Designing a minibinder against acyl-coenzyme A thioesterase 13 from Cucujiformia

Target sequence: MSFGRTASQLNNYVKATKAFEKVLEKVTIISLEDGNCTAEMKVSKEHTNPLGGLHGGFSATLVDSISSFALVSHKNGAIPSVSVDIHITYLKGAKLDDEITIDARTIKTGKSLAFLEVLIKNKSTGELLVKGNHTKFFMHNI

Starting binder sequence: NRIRERRALRYSRQLARQAERAIREKDKAKAGYTVFFFESYVNAQDDLPRRTRRRMRRLYEEAADKVEAAFQ

Computed backbone of the complex, before any changes:
């Protein structure tokens, strides 16, 4: 039996893992293909900061993890890699019970580097909440 | 080119061992992710000689079968 590059494998992972990605257990991976990953979630209490808005660190985790999943699905991206930088622009907040989409794309892969972009939007209005850029370094010498 | 083949087979064996460790630890999530990554890795090696690609795919398929059997 083959464990293909399907959204269901990643959904099973985030729901069952005891690793750091456990914080993504309420994220649903909608599609995963060709270096792109689309996910959705409803903002729950554990995702909020003390003032009740979507936590900036949790948003950064979405950028980090969802773009990393996207990269593994790219034909040139299934190589162990580490982050070089993550740049987050916080444009607008989200609140408890808001539904958000997370759209990660592999912009370019070179021999040593991969460049990823993530857009987090309000699902109902389409309004851009967070823009992330993620640069990863391929560890060819493992 | 020979160096790349040796690295690819070595890493494939490491991924197979990682899957086996996850089974021993009863860590279904780690096992599943390892198999997902392993398949992606094998599929990405389309520029290696056919014999090497077949060896890597066999290692992947054995690991995937073990994970499936362990966690049905």
């Amino acid at each position: 039996m083959s464990f293909g590059r399907t959204a269901s494998q990643l959904n099973n992972y985030v729901k069952a893992t005891k690793a750091f990605e456990k914080v993504l257990e309420k994220v649903t991976i909608i599609s995963l293909e060709d270096g792109n990953c689309t996910a959705e979630m409803k903002v729950s209490k554990e995702h909020t900061n003390p003032l009740g808005g979507l936590h900036g660190g949790f948003s950064a985790t979405l950028v980090d993890s969802i773009s990393s999943f996207a990269l593994v699905s790219h034909k040139n991206g299934a190589i162990p890699s580490v982050s070089v930088d993550i740049h987050i622009t916080y444009l607008k907040g989200a609140k408890l019970d808001d539904e958000i989409t997370i759209d990660a794309r592999t912009i370019k892969t070179g021999k040593s580097l991969a460049f990823l972009e993530v857009l987090i939007k309000n699902k109902s209005t389409g309004e851009l909440l967070v823009k992330g850029n993620h640069t990863k370094f391929f560890m060819h010498n493992i | 080119n020979r160096i790349r083949e040796r690295r690819a087979l070595r890493y494939s064996r490491q991924l197979a061992r990682q899957a086996e460790r996850a089974i021993r630890e009863k860590d279904k999530a780690k096992a599943g992710y390892t198999v997902f990554f392993f398949e992606s890795y094998v599929n990405a090696q389309d520029d290696l000689p056919r014999r090497t690609r077949r060896r890597m795919r066999r290692l992947y398929e054995e690991a995937a079968d073990k994970v499936e059997a362990a966690f049905q």

All structures here are computed, and every statement about binding is a prediction drawn from a modeled interface rather than a measurement.

The first step is R21Q, after which the predicted affinity for the target is about the same. Position 21 lies in the binder's helix 1, and neither arginine nor glutamine makes lasting contact with the target from there, which probably explains why the charge is dispensable. Elsewhere, binder F36 picks up target F69 and binder Y11 lets go of target P80, among other small shifts. The starting design remains the parent, the best design so far and the one on which the next substitution is made.

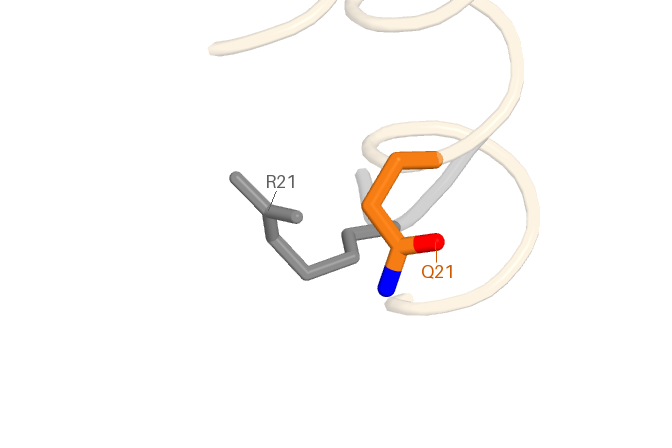
R21Q, with no target residue near enough to draw; close-ups show the old side chain in gray, the new one in orange and target residues in blue. Dashes in these pictures mark polar contacts in a single prediction; only those that persist from model to model count as bonds in the text.

For S40N, the prediction is an improvement over the parent. Serine and asparagine at this helix 2 position both rest against target V72, so the contacts do not explain the gain. Asparagine is longer, and its amide can both donate and accept hydrogen bonds, which may suit a spot beside the valine. S40N is carried forward.

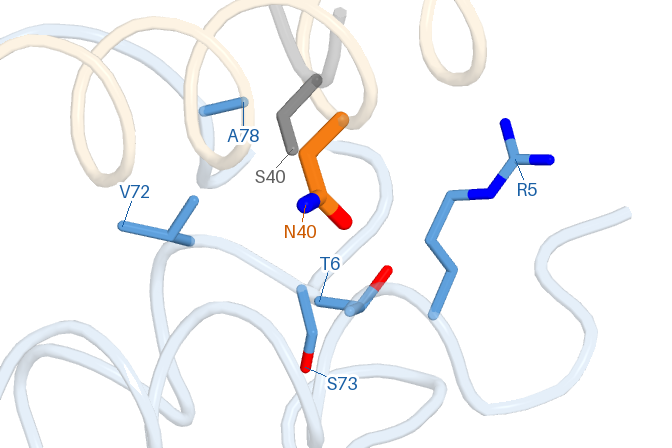
S40N with target R5, T6, V72, S73 and A78.

The modeled interaction with the target benefits from A29G. The alanine, in helix 2, sits against target Y13, A16 and T17, whereas glycine only grazes them, and neighboring binder K28 now meets target A16. Glycine usually costs a helix some stability, but removing the methyl group may let this end of the helix settle differently against the target. A29G joins the parent.

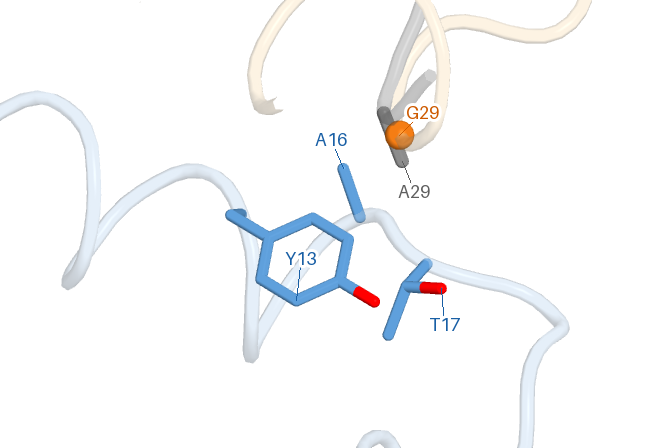
A29G with target Y13, A16 and T17.

Versus the parent, the E39D variant is predicted to be the stronger binder. In helix 2, the glutamate hydrogen-bonds to target S2. The shorter aspartate instead forms a salt bridge with target R5, lies against T6 and hydrogen-bonds to Q9. Binder Y60 also gains a hydrogen bond to target Q9, although binder R57 comes near the like-charged target R5 and binder Y33 loses target L10. The same charge on a shorter side chain seems better placed for the polar face of this target helix. E39D is kept.

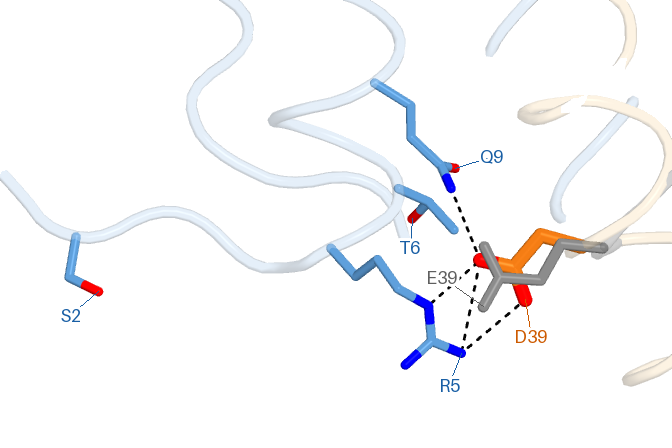
E39D with target S2, R5, T6 and Q9.

A44E produces predicted binding roughly equivalent to the parent's. This helix 2 alanine touches target K75 and shares a backbone hydrogen bond with it. Glutamate reaches farther along the same target loop, contacting K75, N76 and A78 and hydrogen-bonding to the backbone of N76, G77 and A78. The added contacts bring no clear advantage, perhaps because a carboxylate must give up water to make them. The substitution is not retained.

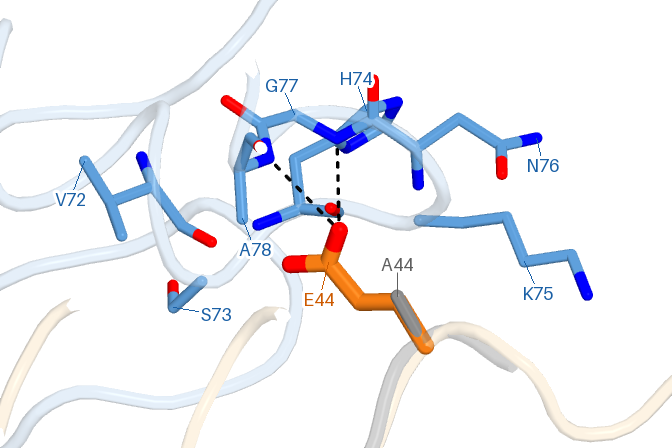
A44E with target V72, S73 and the loop from H74 to A78.

After A44G, the computed affinity is essentially unchanged. Glycine loses the alanine's backbone hydrogen bond and keeps only a glancing contact with target K75. Since neither enlarging nor removing the side chain matters much, position 44 appears to contribute little. The parent keeps A44.

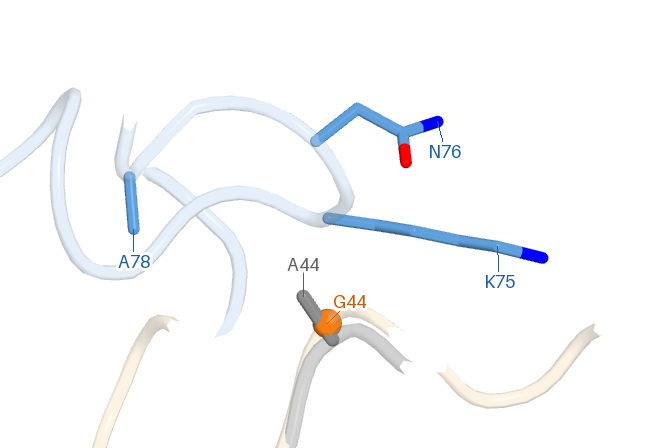
A44G with target K75, N76 and A78.

The prediction for N43L is a decline from the parent. The asparagine, in helix 2, just brushes target R5, and leucine makes no stable contact at all. So small a change in contacts hardly accounts for the result, though a nonpolar side chain may be a poor neighbor for a charged arginine. N43 stays.

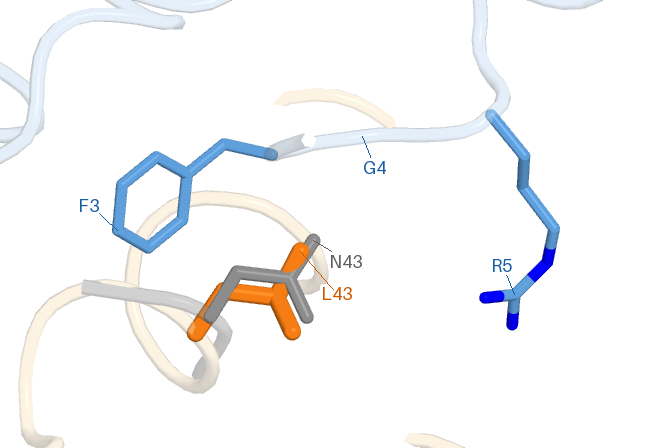
N43L with target F3, G4 and R5.

With K28V, the modeled interaction suffers greatly. Both side chains touch target A16 from helix 2, and the differences appear farther along the interface. Binder D39 loses its salt bridge to target R5 and its hydrogen bond to Q9, while binder R57 no longer sits close to that arginine. Valine is short, branched near the backbone and less favorable in a helix than lysine, so next to binder G29 it may alter how the helix lies on the target. K28V is dropped.

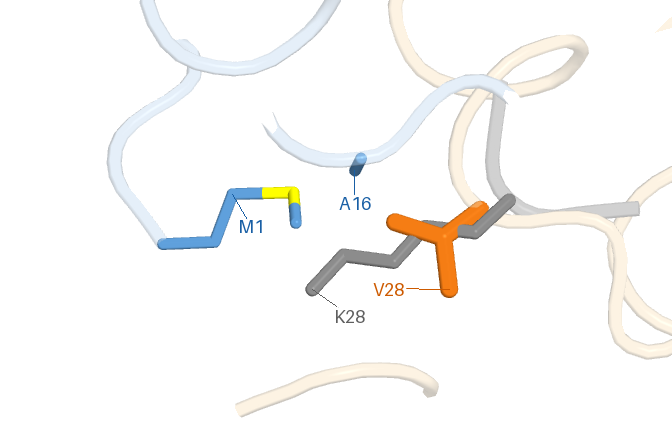
K28V with target M1 and A16.

Compared with the parent, the F37R variant is expected to be the weaker binder. From helix 2, the phenylalanine covers a nonpolar patch formed by target V72, A78, I79 and P80, which arginine only skims. Binder Y11, Y33 and Y41 gain contacts with target P80, L10 and I79, respectively, without making up the difference. A flexible, charged side chain is probably a poor substitute for a flat hydrophobic ring on this surface. The parent keeps F37.

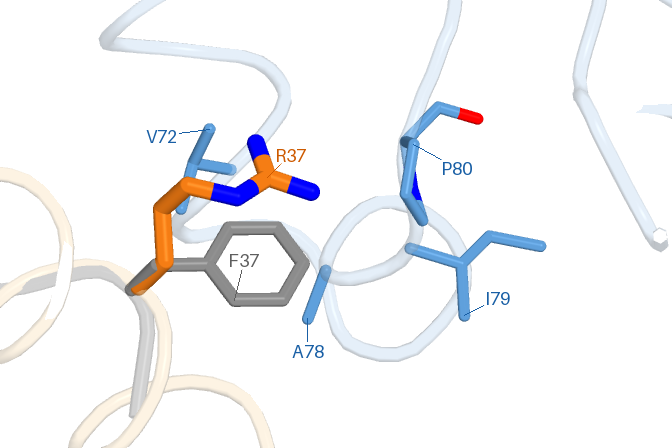
F37R with target V72, A78, I79 and P80.

V35P produces much looser predicted binding than the parent. Proline actually makes fuller contact with target Q9 than the valine, which only grazes it. However, binder Y33 loses target F69, and binder D39 loses both its salt bridge to target R5 and its contact with T6. Proline lacks the backbone NH that a helix needs, so it plausibly distorts helix 2 in the middle of the binding face. It is not carried forward.

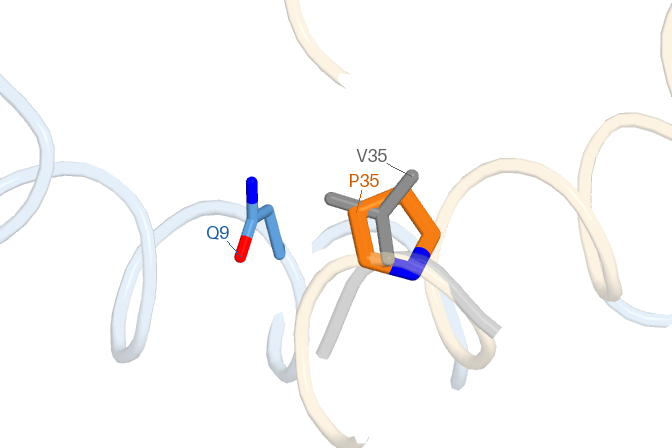
V35P with target Q9.

After V35H, the predicted affinity is far lower. Histidine makes no persistent target contact, the hydrogen bonds from binder D39 and Y60 to target Q9 disappear, and so does a salt bridge between binder D46 and target K75. The larger, polar ring may disturb the arrangement around target Q9. Together with the proline result, this suggests that position 35 needs a compact side chain that leaves the helix and its neighbors in place. V35 is retained.

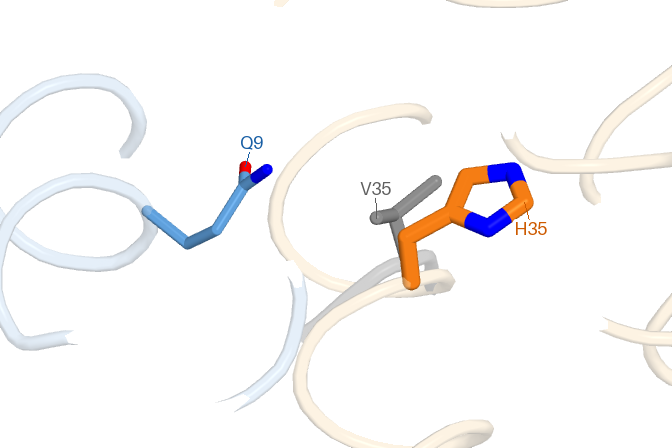
V35H with target Q9.

For N40S, which restores the starting residue, the prediction is a steep decline from the parent. Serine still touches target V72, but binder D39 loses its salt bridge to target R5 and its hydrogen bond to Q9, while binder E61 pairs with that arginine instead. Asparagine is thus favored over serine both before and after the introduction of A29G and E39D, possibly because it helps seat this part of helix 2. N40 stays in the parent.

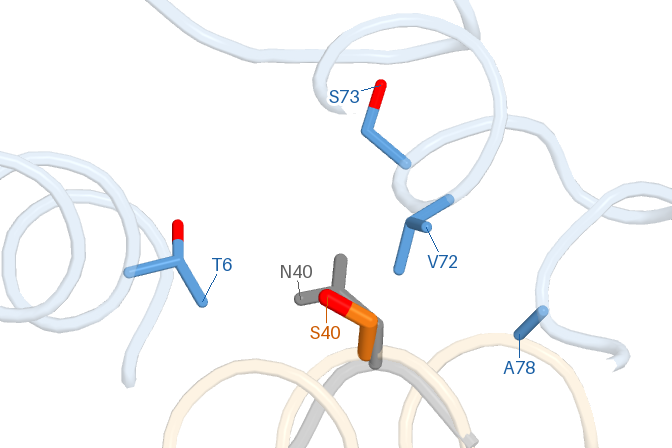
N40S with target T6, V72, S73 and A78.

The interaction between the target and the G32Y variant is predicted to benefit. The glycine in helix 2 has no regular contact with the target, whereas tyrosine lies against target Q9, N12 and Y13. Binder V35 also closes in on target Q9, and binder F36 trades packing against that residue for a backbone hydrogen bond. Binder D65 replaces D39 as the salt-bridge partner of target R5, and binder Y33 loses target F69. The ring likely fills unused space along the target helix, where an aromatic side chain with a polar tip suits the mix of amide and aromatic groups. G32Y is carried forward.

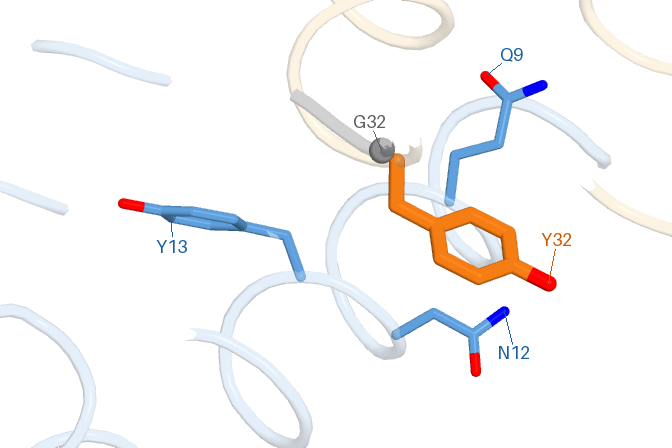
G32Y with target Q9, N12 and Y13.

Versus this parent, the F37K variant is predicted to be the weaker binder. Lysine retains only a faint contact with target V72 and gives up A78, I79 and P80. Binder Y32 shifts from target Q9 toward A16, the bonds from binder F36 to target Q9 and from binder D65 to target R5 are lost, and binder Y11 and Y33 gain contacts with target P80 and L10. As with arginine, the likely cause is that a positively charged side chain leaves the hydrophobic patch poorly covered. F37K is discarded.

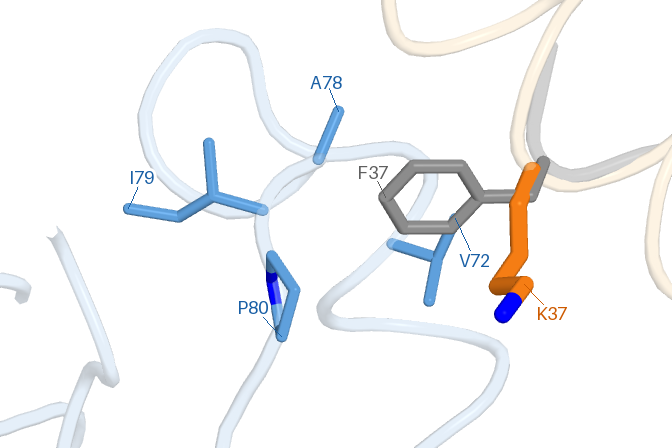
F37K with target V72, A78, I79 and P80.

D39N, when compared with the parent, produces about equivalent computed binding. With binder Y32 present, the aspartate is only marginally in touch with target T6 and Q9, and asparagine forms a hydrogen bond to T6. The charge at position 39 appears unnecessary in this background, perhaps because acidic residues in the binder's helix 3 now pair with target R5. The parent keeps D39.

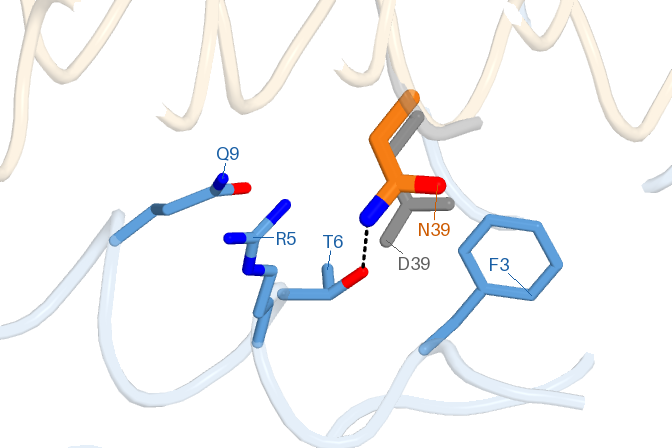
D39N with target F3, R5, T6 and Q9.

After E61N, the predicted affinity is about the same. This helix 3 glutamate lies at the fringe of target R5, and asparagine has no lasting target contact. Binder D39 regains its salt bridge to target R5 and its contact with T6 as binder D65 loses its own bridge. Binder Y32 again moves from target Q9 toward A16, and binder F36 loses its backbone hydrogen bond. One acidic partner for the arginine seems able to stand in for another. E61N is not adopted.

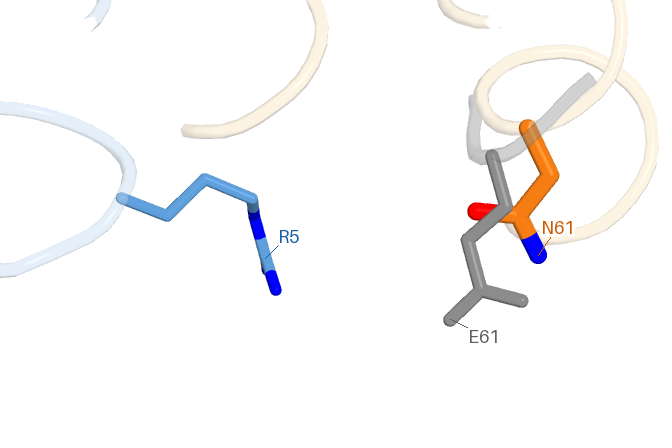
E61N with target R5.

The best design overall is A29G+G32Y+E39D+S40N. It is predicted to bind far better than the starting design, and its interface is modeled with confidence.

Final binder sequence: NRIRERRALRYSRQLARQAERAIREKDKGKAYYTVFFFDNYVNAQDDLPRRTRRRMRRLYEEAADKVEAAFQ

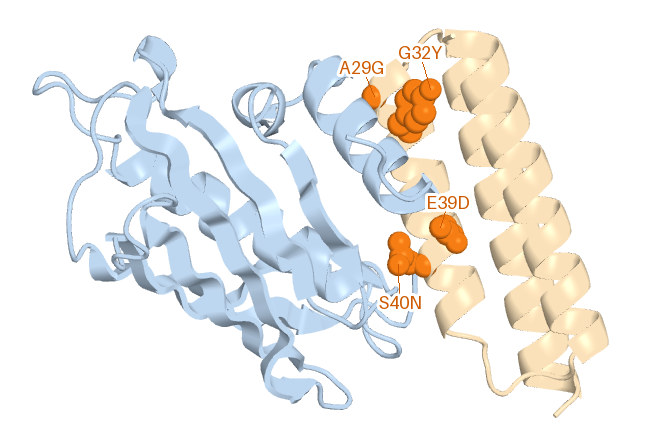
The whole final complex, with the target in pale blue, the binder in pale orange and the side chains that differ from the start as orange spheres.

The predictions favor a binder whose helix 2 carries most of the interface, with aromatic side chains at its center. Binder Y32 lies along target Q9, N12 and Y13, with binder Y33 also against Y13. Binder F36 covers target L10, L32, F69 and V72, and binder F37 covers target V72, A78, I79 and P80. Near target A16, the preferred binder residues are lysine rather than valine at 28 and glycine rather than alanine at 29.

On the polar side, the predictions favor asparagine at binder position 40, which in the final model hydrogen-bonds to target T6 and touches V72 and S73. Position 39 does better with aspartate than glutamate, and asparagine serves about as well once binder Y32 is present. Binder Y60 hydrogen-bonds to target Q9, while binder D65 and E68 form salt bridges with target R5, whose acidic partner varies among the models. Binder positions 21, 44 and 61 tolerate the substitutions tried. The changes predicted to weaken binding, and so best avoided, are a positive charge at 37, proline or histidine at 35, valine at 28, serine at 40 and leucine at 43.